Minibinder substitutions against a DUF4286 family protein

Target, a DUF4286 family protein from a Chloroflexota bacterium (possibly one domain of it): MATKKGNGLLMVYSDVAAEDDEEYNRWYNEEHIPERLSIPGVLNAARYEAVQGGPRYLACYELESAETWYSAAWQKWLDEPTEWSKRMSPSVIGTAYIRNLYTRIYPDILSEEIRTIRNVTRSSCGPDVSTRRDRRKI

Starting binder: MKEWVLKLIEEINKLAEKLGLELEVYLEEFQDGKDNKPLLALIFTDKEGEIVKVFYVSYDLLN

Predicted starting complex, target first:
Amino acid sequence: MATKKGNGLLMVYSDVAAEDDEEYNRWYNEEHIPERLSIPGVLNAARYEAVQGGPRYLACYELESAETWYSAAWQKWLDEPTEWSKRMSPSVIGTAYIRNLYTRIYPDILSEEIRTIRNVTRSSCGPDVSTRRDRRKI
Amino acid sequence: MKEWVLKLIEEINKLAEKLGLELEVYLEEFQDGKDNKPLLALIFTDKEGEIVKVFYVSYDLLN
Repeated sequence: MATKKGNGLLMVYSDVAAEDDEEYNRWYNEEHIPERLSIPGVLNAARYEAVQGGPRYLACYELESAETWYSAAWQKWLDEPTEWSKRMSPSVIGTAYIRNLYTRIYPDILSEEIRTIRNVTRSSCGPDVSTRRDRRKI
Repeated sequence: MKEWVLKLIEEINKLAEKLGLELEVYLEEFQDGKDNKPLLALIFTDKEGEIVKVFYVSYDLLN
């Protein structure tokens, strides 16, 4: 059981046309997730589907740090994808595609790593915020 | 980091705990290769570590 806690996070939102959906999910589950988990510094991966709205899919990768994405092992997969990945990559086949790389700053906030917050657009996460999930794990 | 930002995050965490959730705050390194201002992601997870809710705070809120 993995007990290592990283401070990197990669979030990949995507959606695909209905006719591509079955193959896209097969590719993601059968090839892509195992491929990403094989990379040193990828600690965990999970996929989610939107309950409502979009983009329909979210893949979350817990990373040892943001440097894992920049590692030679990760970059090699980007440079030399499989033939299946060339067709199925969300950047290629997606009708929606957003990718964000993050570094955790809390817990363990480091003052020199934090920018000033201008406006909290969803600060309503208080007691009256529904605990209803936005997404379902898949 | 400005002191009020840290205090705000700590207050949000107290609320998360009352709801039985854990809070992690992430600072954006990049988005989709675009020239983006930093973005914060506030991620609430359940006790199993599964994402319950994500809120985003734009860089403009940091100035």

All structures and binding effects described here were computed, and none was measured.

Round 1. The starting binder received L6E, E10H and F30M. L6 had packed against target I109, E10 had grazed Y106, and F30 had rested on W69 and L101 while bonding to the L101 backbone. Predicted affinity was essentially unchanged, so the starting design remained the current lead. In a shifted pose, M30 kept the phenylalanine's contacts, H10 still grazed Y106, and E6 only brushed S111 and I114. An aromatic ring at position 30 therefore seemed dispensable.

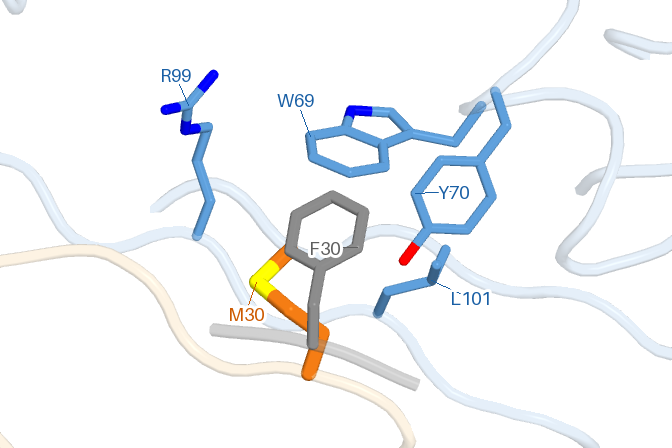
F30M near target W69, Y70, R99 and L101, with the old side chain in gray, the new one in orange and target residues in blue. In every panel, a dashed line is a polar contact in that particular model; the text goes by what most predictions agree on, which may be fewer bonds.

Round 2. F44R, F55V and D60E altered binder residues that had no stable contact with the target, the phenylalanines lying in the second and third strands and D60 in a loop. The set was predicted to impair binding severely and was dropped. No reliable pose emerged, and interface contacts did not explain the loss. The phenylalanines may have supported the binder's own core.

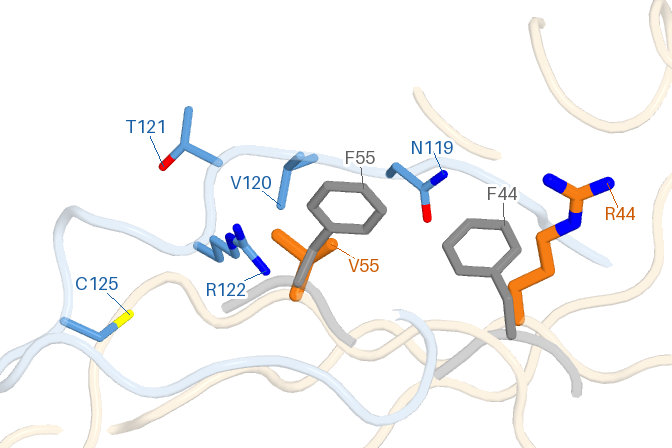
F55V and F44R, with target N119, V120, T121, R122 and C125.

Round 3. L15D changed a helix residue with no lasting target contact, while E24R changed a first-strand residue that had formed a salt bridge with target K5 and packed against R104. Predicted affinity decreased sharply, and the lead stood. The variant could not be placed with confidence. Arginine might have been repelled by the target's basic side chains, or aspartate might have weakened the binder's helix.

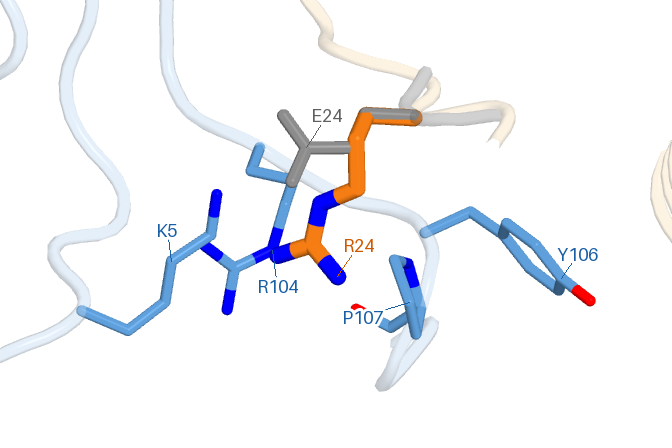
E24R laid onto the earlier pose, beside target K5, R104, Y106 and P107.

Round 4. L23F, E28L and F30D all fell in the binder's first strand. L23 had skimmed target Y106 and P107, E28 had lain against Y102, and F30 had contacted W69 and L101. Together they were predicted to stabilize the complex, and this design became the current lead. With the pose shifted, F23 packed on Y106, L28 covered both N100 and Y102, and D30 formed a salt bridge with R99 while retaining the backbone bond to L101. Better nonpolar cover of the tyrosines and the new charge pair were plausible contributors, though their effects could not be separated.

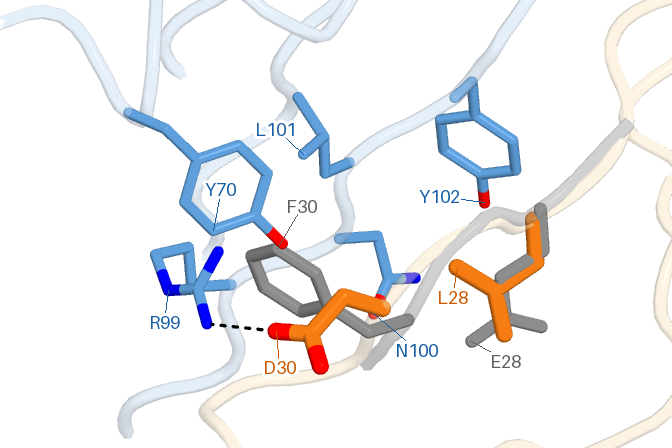
F30D and E28L, with target Y70, R99, N100, L101 and Y102.

Round 5. E10V, Y26I and D32Q came next. In the lead, E10 hydrogen-bonded to target Y106, Y26 spanned L9, Y102, T103 and R104, and D32 packed on Y97 and held R99 through its backbone and a salt bridge. The variant was predicted to destabilize the complex greatly and was discarded. V10 lost its hold on the target, I26 reached only Y102 and R104, and Q32 replaced the salt bridge with hydrogen bonds to Y97 and R99. Binder I51 also left Y48. The smaller footprint at 26 and the missing charge at 32 may both have mattered.

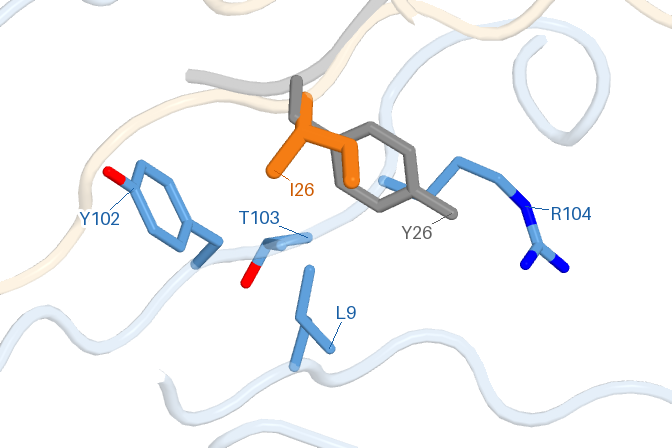
Y26I, with target L9, Y102, T103 and R104.

Round 6. Y26F removed the hydroxyl from the ring lying across target L9 and Y102 to R104, and A41I enlarged a second-strand residue that touched Y102. Predicted affinity decreased, leaving the lead in place. F26 kept the same partners and I41 additionally reached M11, but the pose moved, separating binder Q31 from N100 and I51 from Y48. Isoleucine may have been too bulky, or the hydroxyl may have helped in a way the contacts did not show.

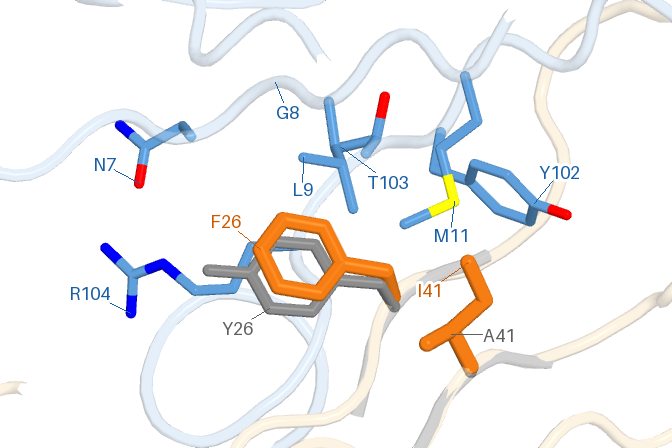
Y26F and A41I, with target L9, M11, Y102, T103 and R104.

Round 7. E24G, L28F and E29K modified the first strand. E24 had paired with target K5 and lain against R104, L28 had packed on N100 and Y102, and E29 had bonded to T103 and the L101 backbone. This combination was predicted to impair binding and was not kept. G24 lost the salt bridge, F28 found no new partner, and K29 kept the backbone bond but not the bond to T103. Binder D30 also lost its salt bridge with R99. Lost charge pairs and a more flexible, glycine-containing strand were possible causes.

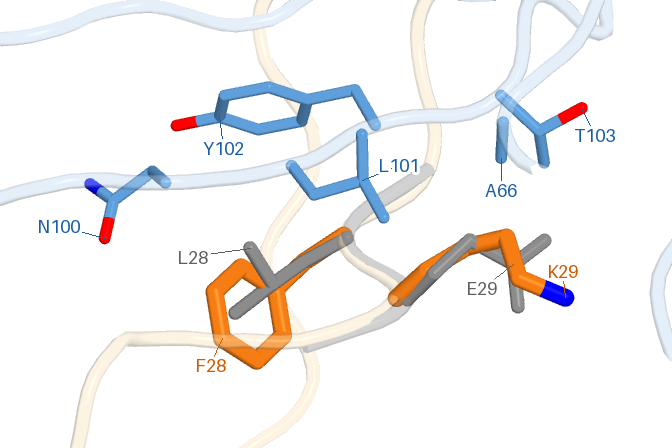
E29K and L28F, with target A66, N100, L101, Y102 and T103.

Round 8. Y26F and L28F were combined with L39W. Binder Y26 had covered target L9 and Y102 to R104, L28 had covered N100 and Y102, and loop residue L39 had only grazed that last pair. The substitutions were predicted to destabilize the complex, so the lead was retained. F26 preserved its contacts, but F28 no longer packed on N100 and W39 merely brushed Y102. The larger rings apparently added bulk without improving the fit.

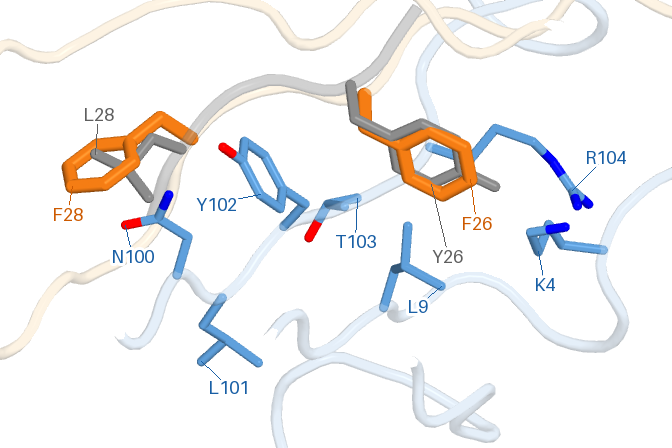
Y26F and L28F, with target L9, N100, L101, Y102, T103 and R104.

Round 9. N13Y replaced a helix residue that hydrogen-bonded to target Y106, and E24I replaced the partner of target K5. Predicted affinity fell, and neither was carried forward. Y13 still packed on Y106 and I24 on R104, but the hydrogen bond and the salt bridge were gone. Packing alone probably did not make up for these polar interactions.

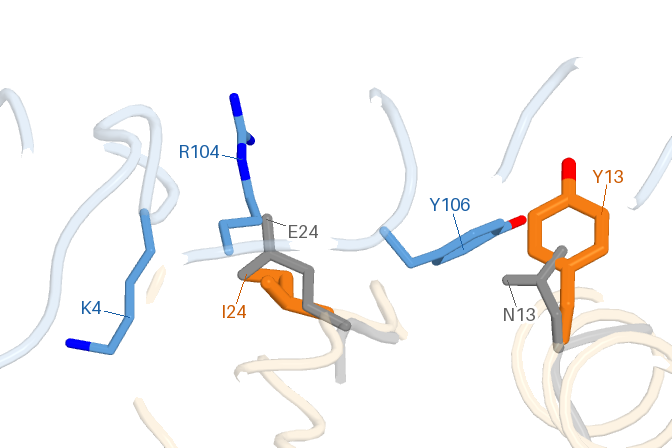
E24I and N13Y, with target K4, R104 and Y106.

Round 10. Y26V and D30Q were made along with E48S. Y26 had spread over target L9 and Y102 to R104, D30 had paired with R99, and loop residue E48 had no steady partner on the target. A large decrease in affinity was predicted, and the variant was set aside. Its pose was too uncertain for contacts to be read. Valine would cover much less surface than tyrosine, and glutamine could not form a salt bridge, so either might have loosened the strand.

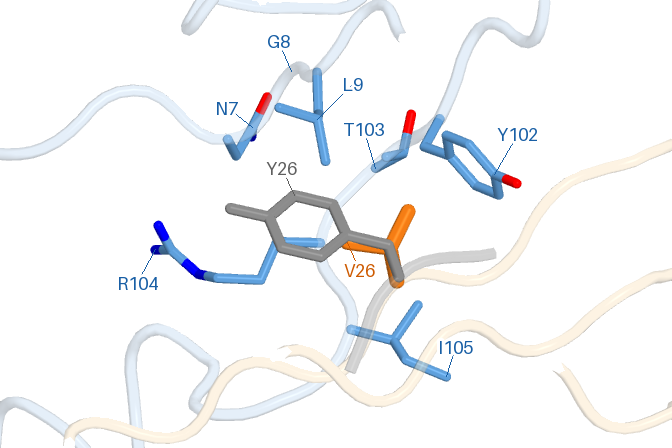
Y26V laid onto the earlier pose, beside target L9, Y102, T103 and R104.

Round 11. E10D shortened the helix residue bonded to target Y106, and Y56A removed a third-strand ring that hydrogen-bonded to target Y13. The pair was predicted to leave binding about the same, and the lead did not change. D10 kept its hydrogen bond, while A56 only skimmed S123 to C125. The bond to Y13 seemed expendable, although new packing by binder V54 on M11 and Y59 on I117 may have compensated.

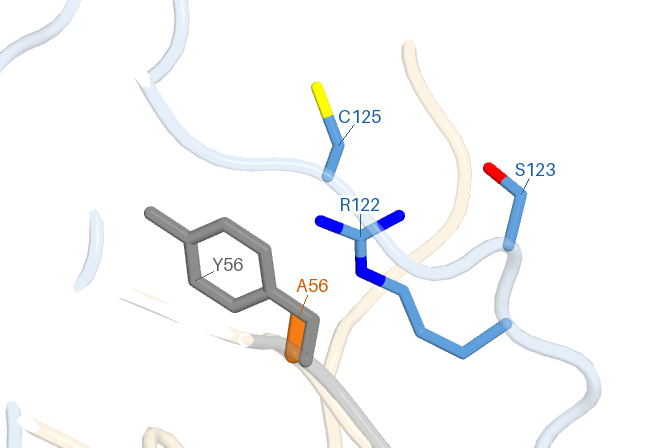
Y56A, with target R122, S123 and C125.

Round 12. E10K, L28F, D30A and Y56F were introduced together. The original residues had engaged target Y106, the N100 and Y102 pair, R99 and L101, and Y13, respectively. They were predicted to destabilize the complex markedly and were dropped. The binder took a different pose, with K10 off the target and F56 against M11 and Y13. F28 occupied the surface formerly covered by binder Y26, and A30 moved to Y102. This suggested that the strand had slipped out of register, perhaps helped by the loss of the R99 salt bridge.

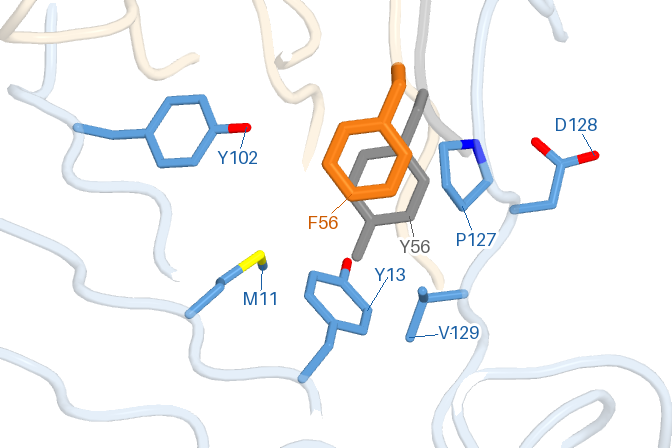
Y56F, with target M11, Y13, Y102 and P127 to V129.

Round 13. This round combined F23E, Y26D, E50M and V54L. Binder F23 had packed on target Y106 and Y26 on L9 and Y102 to R104, whereas E50 and V54 had only brushed Y48 and M11. Predicted affinity decreased steeply, and the lead stayed. In a different pose, E23 had no stable partner and D26 formed salt bridges with K5 and R104. M50 packed on A46, Y48 and R122, and L54 on M11. These gains probably could not offset exchanging the strand's aromatic rings for charges.

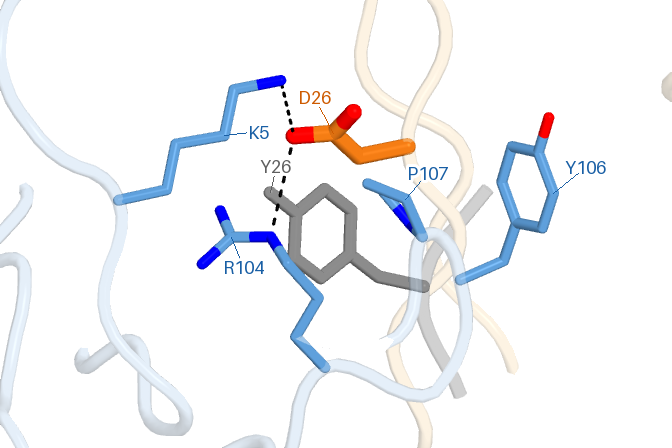
Y26D, with target K5, R104, Y106 and P107.

Round 14. N13W, Q31N and D32W changed residues with polar links to the target: N13 to Y106, Q31 to N100 and D32 to R99. The set was predicted to impair binding and was not adopted. Each new residue still packed on that partner, and W32 kept the backbone bond, but the side-chain bonds disappeared. Binder D30 lost its salt bridge too, leaving R99 without either acidic partner, which likely contributed.

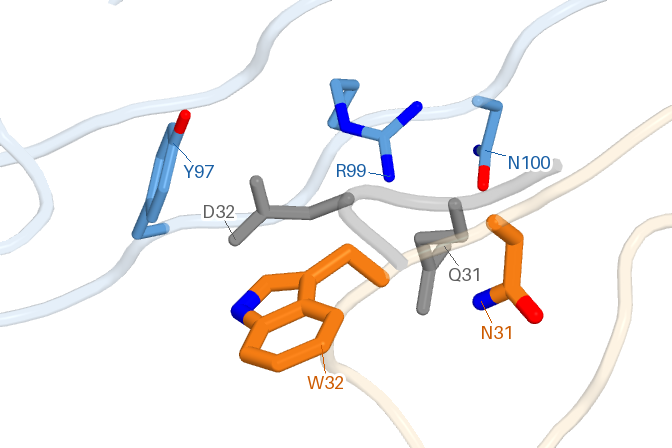
D32W and Q31N, with target Y97, R99 and N100.

Round 15. A41S and I43V lay in the binder's second strand, where A41 touched target Y102 and I43 grazed L9 and M11. Predicted affinity held roughly steady, so the current lead remained. Both new residues kept the same contacts. Read alongside round 6, this was consistent with a small side chain being sufficient at position 41.

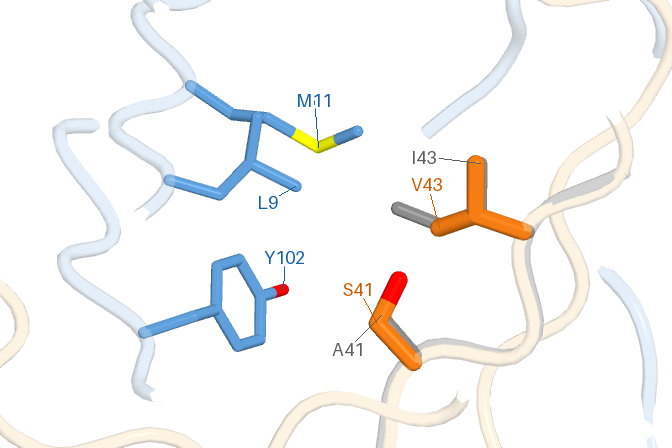
A41S and I43V, with target L9, M11 and Y102.

Round 16. I9F, E29Q, E50D and Y59K were applied. Binder I9 had packed on target Y106, E29 had lain along L101 to T103 with a hydrogen bond to T103, E50 had grazed Y48, and Y59 had no persistent contact. The group was predicted to improve binding and became the current lead. F9 packed on Y106, joined by binder L6, while D50 formed a salt bridge with K137 and binder D46 formed one with R133. Q29 kept its backbone bond to L101, and K59 stayed free. The added packing and charge pairs may have outweighed the loss of the hydrogen bonds from position 29 to T103 and from N13 to Y106.

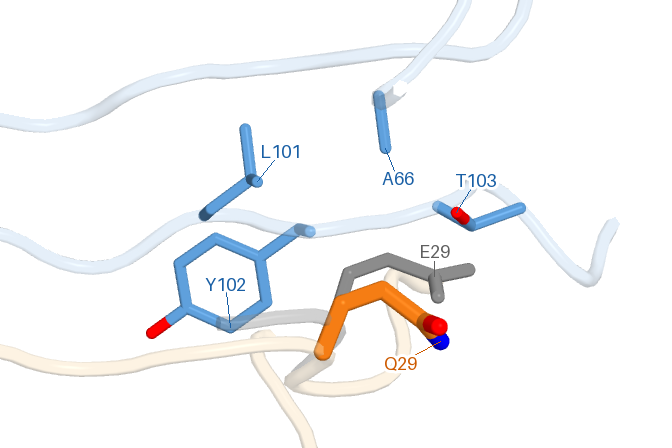
E29Q, with target A66, L101, Y102 and T103.

Round 17. E10K and F23A replaced binder residues packed on target Y106, and P38Y replaced a loop proline that skimmed N100 and Y102. Affinity was predicted to decrease, and the variant was discarded. Y38 gained packing on I98 and N100 and a backbone hydrogen bond to Y102. However, K10 lost contact, A23 scarcely reached Y106, and binder L6 and N13 also came away from it. Uncovering that tyrosine was the likeliest cost.

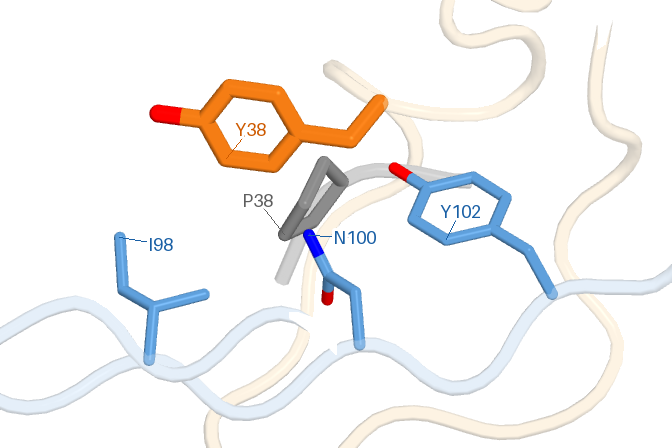
P38Y, with target I98, N100 and Y102.

Round 18. K37L and L39D changed binder loop residues, neither of which steadily touched the target in the current lead. The pair was predicted to stabilize the complex and was kept. L37 only brushed target Y13 and N100, and D39 only Y102, so direct contacts explained little. Elsewhere, binder K34 gained a backbone bond with Y97 and L62 packed on I105, while Q31 let go of N100 and Q29 stopped packing on L101. The loop may have settled in a way that extended the strand pairing.

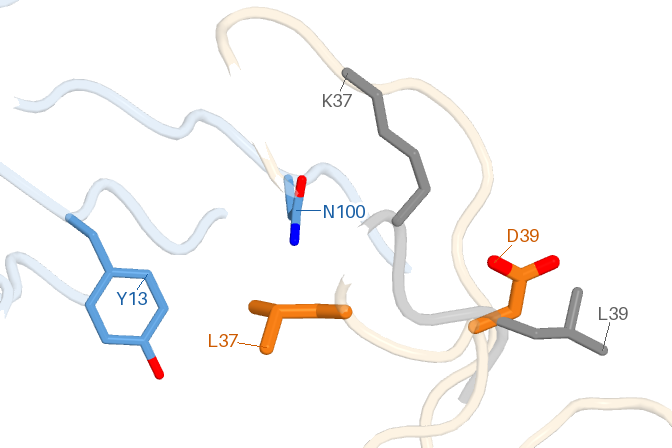
K37L and L39D, with target Y13 and N100.

The round 18 design was the best overall, with predicted affinity far above that of the start and a confidently modelled interface. It carried L23F, E28L and F30D from round 4, I9F, E29Q, E50D and Y59K from round 16, and K37L and L39D.

Final binder: MKEWVLKLFEEINKLAEKLGLEFEVYLLQDQDGKDNLPDLALIFTDKEGDIVKVFYVSKDLLN

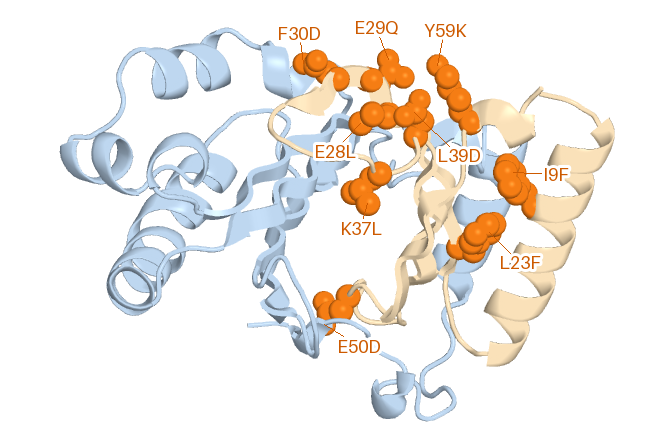
The final complex, with the target in pale blue, the binder in pale orange and side chains that differ from the start as orange spheres.

The predictions favored a binder strand that paired with the target's strand from Y97 to Y106, through the backbones of binder V25, L27, Q29, D30, D32 and K34. Along it, they favored tyrosine at 26 over target L9 and Y102 to R104, and leucine at 28 over N100 and Y102. Target Y106 was best enclosed by nonpolar side chains, including binder L6, F9, F23 and V25. Acidic residues suited the target's basic groups: binder E24 at K5, D30 and D32 near R99, D46 at R133 and D50 at K137. Position 41 tolerated alanine or serine, and the ring at 56 appeared optional.

The predictions disfavored variants that replaced Y26, removed the acid at 24, 30 or 32, put phenylalanine at 28, placed lysine at 10 or a large ring at 13, or took the ring from 23. They also warned against disturbing hydrophobic residues that may support the binder's fold, such as L15, F44 and F55. Because every round combined substitutions, these preferences were inferred from groups and were not established for any single position.